The target was a 14-3-3 domain-containing protein from Nematocera.

Target sequence: MSSVDKEELVQKAKLAEQSERYDDMAQAMKSVTETGVELSNEERNLLSVAYKNVVGARSFIEREAKKIFLAL

Starting minibinder sequence: PSVEETLEKVEEFHRAVVEEKEKKRPIARIIERNAGDDEELKELYEEIMEIIEFLEKVQEKLEERIEELKEEL

Folding the sequences together gives this model.
């Protein structure tokens, strides 16, 4: 995979971060991981930010499941 | 609500729980494969796995409830 493709994906992730489009950011960083090259520190940080935001919001299902489970 | 109506609602929630769990598994794999010694990624992996494990427990309880309801039909 050429380094040009990786840099374009990283730039896409950075633009998505600025727009708070974390699903798009995560998709771009997932594509970076698929290039097979070990991630730089910057790239690991972008991966972390993207998926923390995607996973960090509790979904409706998780909240409903917790209510049911705690009521037992 | 009838037994049939209750079963339908429980089965719908069961599908949603399974889907949510299966959505998180590939994310956990990506994080684990790329974490190395990065503490923030390691913490994220553990958080995701805790959510997956919780959803597995909920899935099991729903499956028990579904079996009980089917016996009442």
């Amino acid at each position: 995979m050429s380094s040009v493709d990786k840099e374009e994906l990283v730039q896409k992730a950075k633009l998505a971060e600025q727009s708070e489009r974390y699903d798009d950011m995560a998709q771009a960083m997932k594509s970076v991981t698929e290039t097979g090259v070990e991630l730089s520190n910057e790239e690991r940080n972008l991966l972390s930010v993207a998926y923390k935001n995607v996973v960090g919001a509790r979904s409706f299902i998780e909240r409903e499941a917790k209510k049911i489970f705690l009521a037992l | 609500p009838s037994v049939e109506e209750t079963l339908e609602k429980v089965e719908e929630f069961h599908r949603a729980v399974v889907e949510e769990k299966e959505k998180k598994r590939p994310i956990a794999r990506i994080i684990e494969r790329n974490a190395g010694d990065d503490e923030e990624l390691k913490e994220l992996y553990e958080e995701i796995m805790e959510i997956i494990e919780f959803l597995e427990k909920v899935q099991e309880k729903l499956e028990e409830r579904i079996e009980e309801l089917k016996e009442e039909l």

Nothing here was measured; every structure and outcome is a computed prediction.

Round 1 applied p.Glu20Asp/p.Ile27Thr to the first helix of the starting binder, the initial incumbent. Glu20 had hydrogen-bonded to target Ser59 and touched Ile61, while Ile27 lay against target Tyr51 and Val55. The mutant's predicted classification was strongly affinity-reducing. Asp20 lost both contacts but stayed near the like-charged target Glu62, and Thr27 kept only Tyr51. Both shorter side chains may have lacked reach.

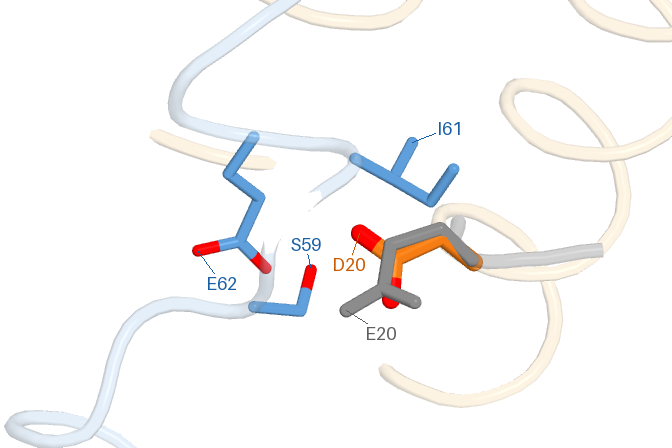
Close-up of p.Glu20Asp, with the old side chain gray, the new one orange, and target Ser59, Ile61 and Glu62 blue. Each close-up shows one of several predicted models, with close polar atoms joined by dashes; the text goes by what most predictions agree on, which may be fewer bonds.

Round 2 tried p.Ala35Gly/p.Leu41Arg. Ala35 had grazed target Arg44, and Leu41, on the second helix, sat against target Arg44, Leu47 and Ser48. Modelling placed the pair far below the incumbent. No reliable bound arrangement emerged, leaving no contacts to inspect; a positive charge replacing leucine beside target Arg44 was a plausible cause.

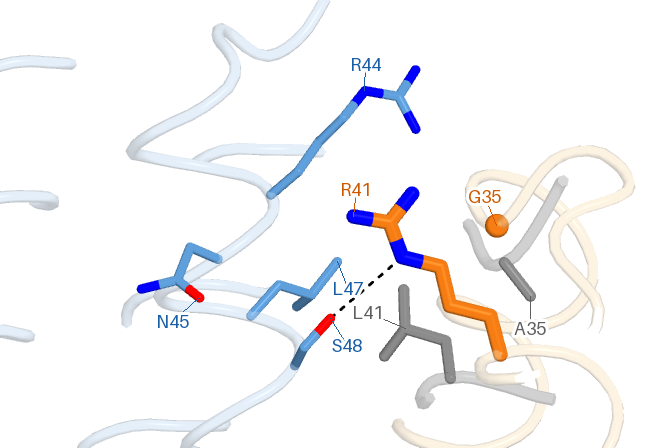
Close-up of p.Ala35Gly/p.Leu41Arg with target Arg44, Asn45, Leu47 and Ser48.

Round 3 introduced p.Asn34Gly/p.Glu40Asp. Asn34, late in the first helix, had touched target Thr33 and Leu39, and Glu40 formed a salt bridge with target Lys52. The variant was predicted to bind more strongly and became the incumbent. Binder Gly34 and Ala35 now made backbone hydrogen bonds to target Arg44, while binder Ile30 and Arg33 reached target Glu34 and Thr33, respectively. Asp40 only brushed target Ser48 and Lys52. Glycine may have let the backbone approach closely enough to outweigh the lost bridge, though neither change was tested alone.

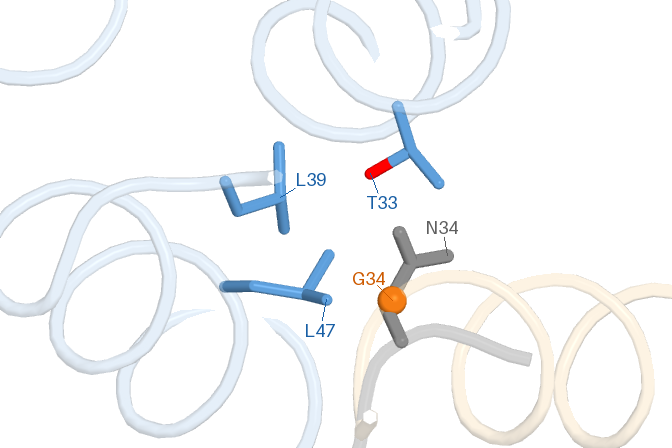
Close-up of p.Asn34Gly with target Thr33, Leu39 and Leu47.

Round 4 made p.Pro26Glu at a first-helix position with no lasting target contact. Relative to the incumbent, the change seemed to favor complex formation in the model, and it was kept. Glu26 formed a salt bridge with target Lys30, and binder Arg33 hydrogen-bonded to target Thr33, although packing against target Glu34 and Glu62 slipped. Either the charge pair or removal of a helix-distorting proline could have helped.

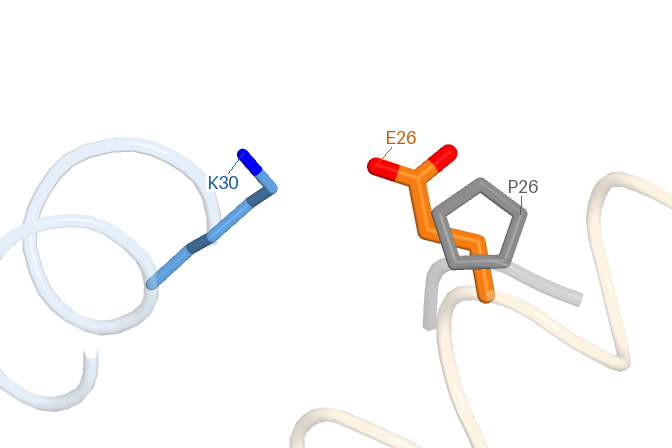
Close-up of p.Pro26Glu with target Lys30.

Round 5 tested p.Ile51Lys in the second helix, where isoleucine had skimmed target Val55 and Glu62. The predicted binding outcome was a wash, so the incumbent stayed. Binder Lys51 and Ile27 settled against Val55, but the lysine formed no salt bridge with Glu62, perhaps leaving its charge unrewarded.

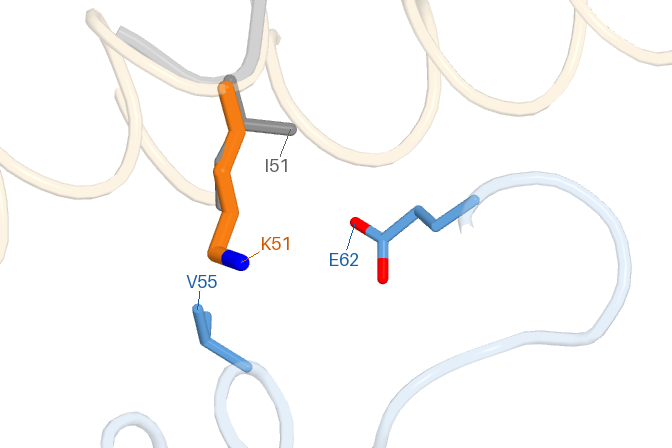
Close-up of p.Ile51Lys with target Val55 and Glu62.

Round 6 combined p.Lys24Arg/p.Lys61Ile. Lys24 had paired with target Glu62, and Lys61 lay along target Phe69 and Leu72. The computed classification was affinity-reducing. Both replacements kept those partners, but binder Val58 lost target Phe69. A branched isoleucine may have disturbed the neighboring packing, though the arginine could also have contributed.

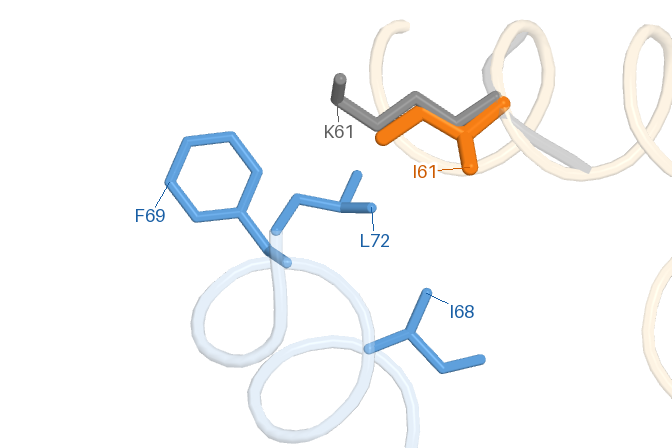
Close-up of p.Lys61Ile with target Ile68, Phe69 and Leu72.

Round 7 examined p.Ala35Trp, where alanine had made a backbone hydrogen bond to target Arg44. The prediction put it below the incumbent. Tryptophan preserved that bond and added no others, so the contacts did not explain the decline.

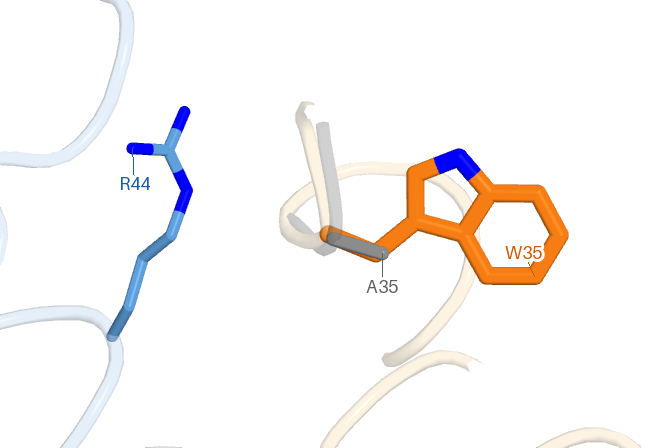
Close-up of p.Ala35Trp with target Arg44.

Round 8 reversed a charge with p.Lys70Glu, late in the second helix, where lysine had no regular target partner. The variant was expected to bind about as strongly as the incumbent and was not kept. Glu70 also found no partner, probably lying too far away to matter.

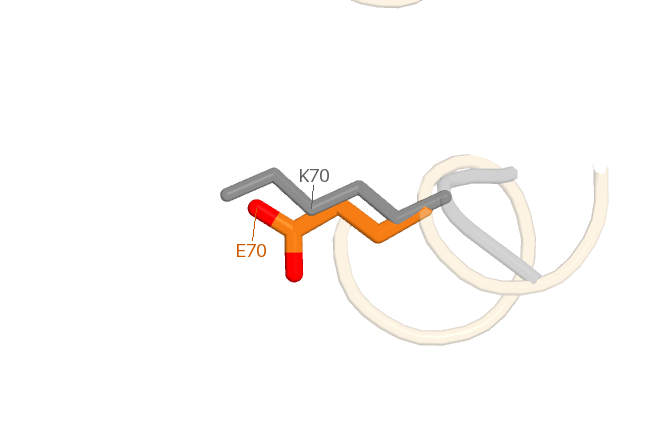
Close-up of p.Lys70Glu, with no target residue near enough to draw.

Round 9 brought p.Leu41Gln/p.Val58Ile. Leu41 had nestled among target Arg44, Leu47 and Ser48, and Val58 against target Ala65 and Phe69. In the model, the pair seemed to strongly disfavor complex formation relative to the incumbent. Ile58 kept its partners. Gln41 hydrogen-bonded to the Arg44 backbone but gave up Leu47, and binder Gly34 and Asp38 lost their hold on Arg44. The new polar bond apparently could not replace the hydrophobic fit, though the changes were not separated.

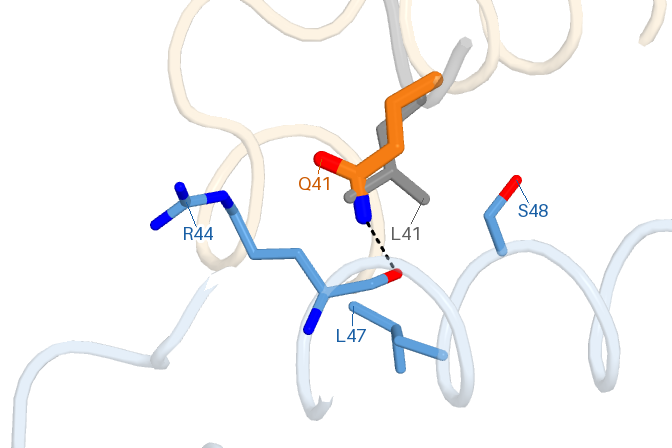
Close-up of p.Leu41Gln with target Arg44, Leu47 and Ser48.

Round 10 tried p.Lys23Val/p.Ile51Lys. Lys23 had made no persistent contact, and Ile51 only grazed target Val55 and Glu62. The predicted binding outcome against the incumbent was a gain, and both changes were carried forward. Val23 rested on target Arg58, while Lys51 lay against Val55 and Glu62, now forming a salt bridge with the latter. Binder Glu20 traded its hydrogen bond to target Ser59 for a bridge to Arg58. Since Lys51 alone had been neutral, Val23 appeared necessary for this gain, perhaps by removing a positive charge near Arg58.

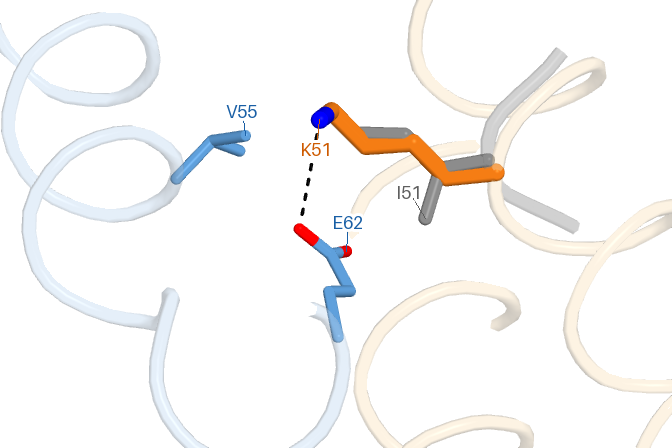
Close-up of p.Ile51Lys with target Val55 and Glu62.

Round 11 applied p.Lys24Phe/p.Glu43Asp. Lys24 had bridged to target Glu62 while sitting near the positive target Arg58; Glu43 had no stable partner. The mutant was classed as affinity-neutral by prediction and set aside. Phe24 leaned on target Val55 and Arg58, and Asp43 remained unengaged. Added packing and relieved repulsion may have balanced the lost bridge.

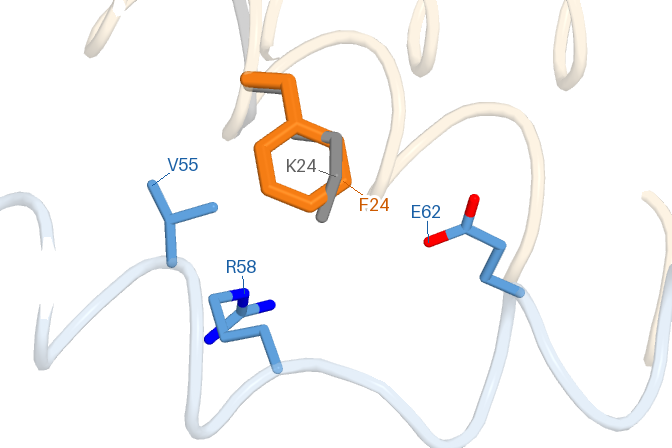
Close-up of p.Lys24Phe with target Val55, Arg58 and Glu62.

Round 12 enlarged two alanines through p.Ala16Leu/p.Ala35Met. Ala16 had just reached target Ile61, and Ala35 made its backbone bond to target Arg44. Computation placed the pair level with the incumbent, which was retained. Leu16 met Ile61 more fully, while Met35 lost the bond, so the effects possibly cancelled.

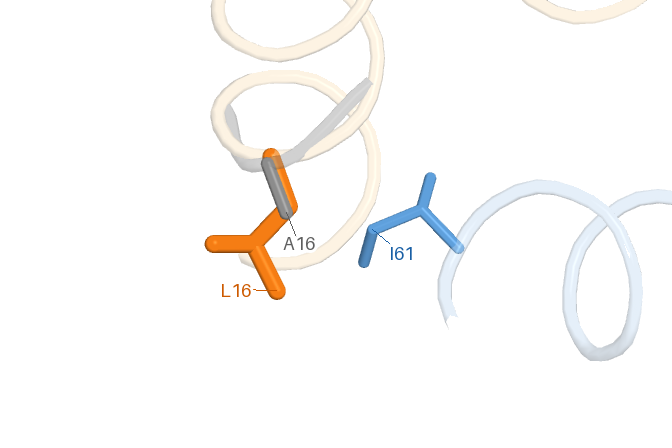
Close-up of p.Ala16Leu with target Ile61.

Round 13 tested p.Lys24Tyr/p.Glu60Lys, replacing the lysine paired with target Glu62 and a glutamate without lasting contacts. The variant was predicted to bind about as strongly and was not adopted. Tyr24 hydrogen-bonded to Glu62 and the backbone of target Arg58, plausibly substituting for the salt bridge, while Lys60 found no partner.

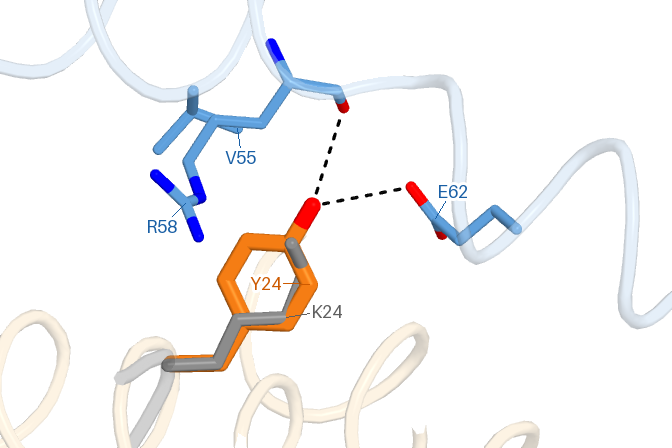
Close-up of p.Lys24Tyr with target Val55, Arg58 and Glu62.

Round 14 made p.Leu41Tyr alone, at the leucine touching target Arg44, Leu47 and Ser48. Compared with the incumbent, it appeared to heavily disfavor the modelled complex. Tyr41 missed Leu47, and binder Gly34 lost its bond to Arg44, although binder Asp38 gained a salt bridge there. The single change suggested that this site needed leucine's shape and could not comfortably hold a ring.

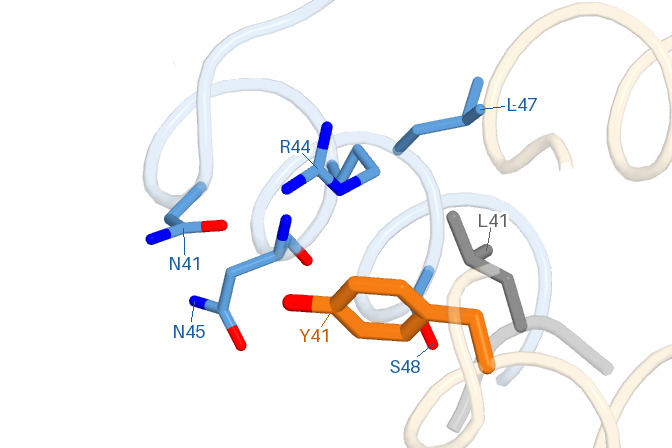
Close-up of p.Leu41Tyr with target Asn41, Arg44, Asn45, Leu47 and Ser48.

Round 15 introduced p.Lys24Gly/p.Lys51Ser. Both lysines had formed salt bridges with target Glu62, and Lys51 also touched target Val55. The computed binding outcome against the incumbent was a large loss. Gly24 made no lasting contact, and Ser51 offered only a hydrogen bond to Glu62. Removing both bridges without replacement packing was the likely cost, and glycine may also have loosened the helix.

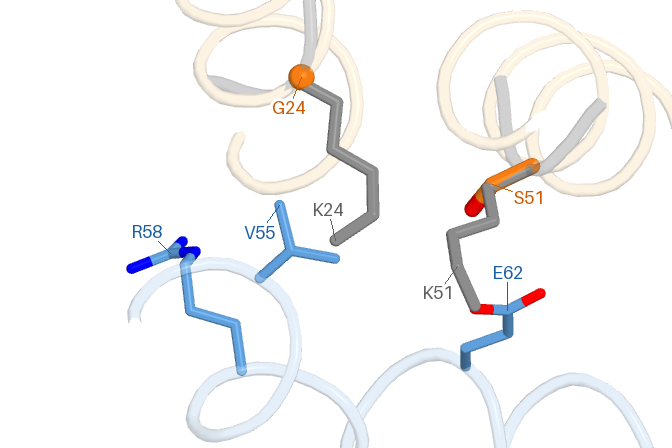
Close-up of p.Lys24Gly/p.Lys51Ser with target Val55, Arg58 and Glu62.

Round 16 combined p.Leu41Ile/p.Phe54Trp. Leu41 had contacted target Arg44, Leu47 and Ser48, while Phe54 spanned target Ala65, Lys66 and Phe69. The predicted classification was affinity-reducing. Ile41 retained leucine's partners, but Trp54 kept only Phe69. That hinted at a poor fit for the larger ring, without clearing the isoleucine.

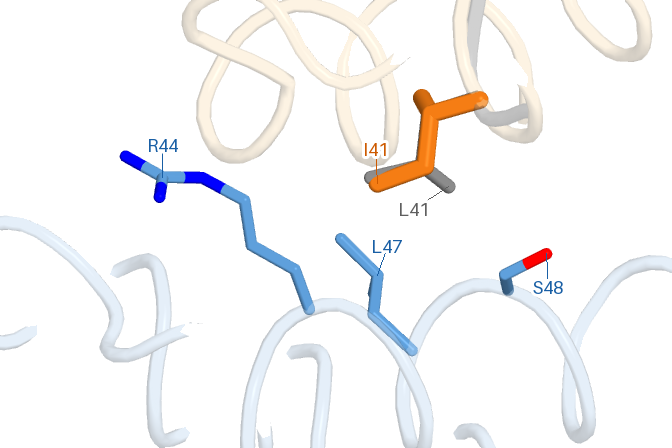
Close-up of p.Leu41Ile with target Arg44, Leu47 and Ser48.

Round 17 tried p.Leu44Arg/p.Val58Leu. Binder Leu44 had rested against target Tyr51 and Lys52, and Val58 against target Ala65 and Phe69. Modelling ranked the pair far below the incumbent. The new arginine hydrogen-bonded to target Ser48 but left Tyr51 and sat beside the positive Lys52. Leu58 kept its partners, while binder Phe13 lost target Glu64. Repulsion and lost hydrophobic packing at the arginine seemed the likelier cause, though position 58 was never varied alone.

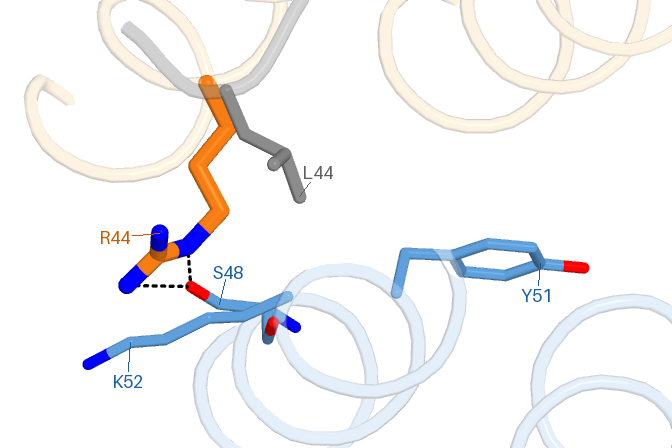
Close-up of p.Leu44Arg with target Ser48, Tyr51 and Lys52.

The best design was the round 10 incumbent, carrying p.Lys23Val/p.Pro26Glu/p.Asn34Gly/p.Glu40Asp/p.Ile51Lys. It ranked far above the start in the predictions, with a confidently modelled interface.

Final sequence: PSVEETLEKVEEFHRAVVEEKEVKREIARIIERGAGDDEDLKELYEEIMEKIEFLEKVQEKLEERIEELKEEL

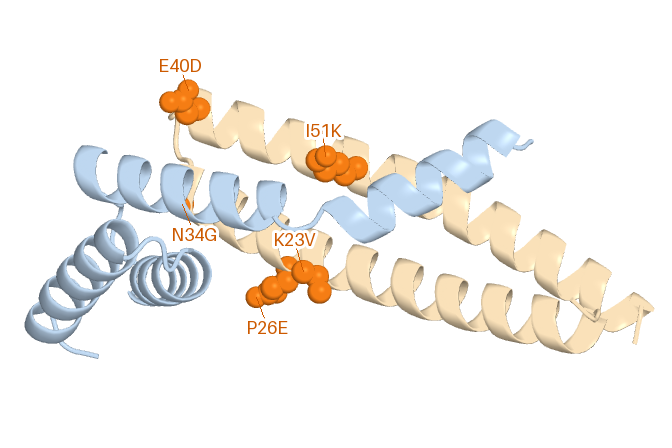
The whole final complex, with the target pale blue, the binder pale orange, and side chains differing from the start as orange spheres.

Overall, the predictions favored a hydrophobic face spread over both binder helices. Leu41 fitted target Arg44, Leu47 and Ser48, and every variant replacing it fared worse. Binder Ile27, Ile30, Ile31, Leu44 and Ile48 covered the patch around target Tyr51 and Val55, while binder Phe13, Phe54, Val58 and Lys61 covered the stretch from target Ile61 to Leu72.

Around that face, the predictions favored small residues at binder positions 34 and 35 for backbone bonds to target Arg44, Glu20 and Val23 beside target Arg58, and Lys24 and Lys51 facing target Glu62, with aromatic rings tolerated at binder position 24. Glutamate was preferred over proline at binder position 26, although its salt bridge was not among the final contacts. They disfavored variants with polar, charged or aromatic residues at binder position 41, arginine at 44, tryptophan at 35 or 54, or side chains shortened together at 20 and 27 or at 24 and 51, though many of these cautions rested on paired changes.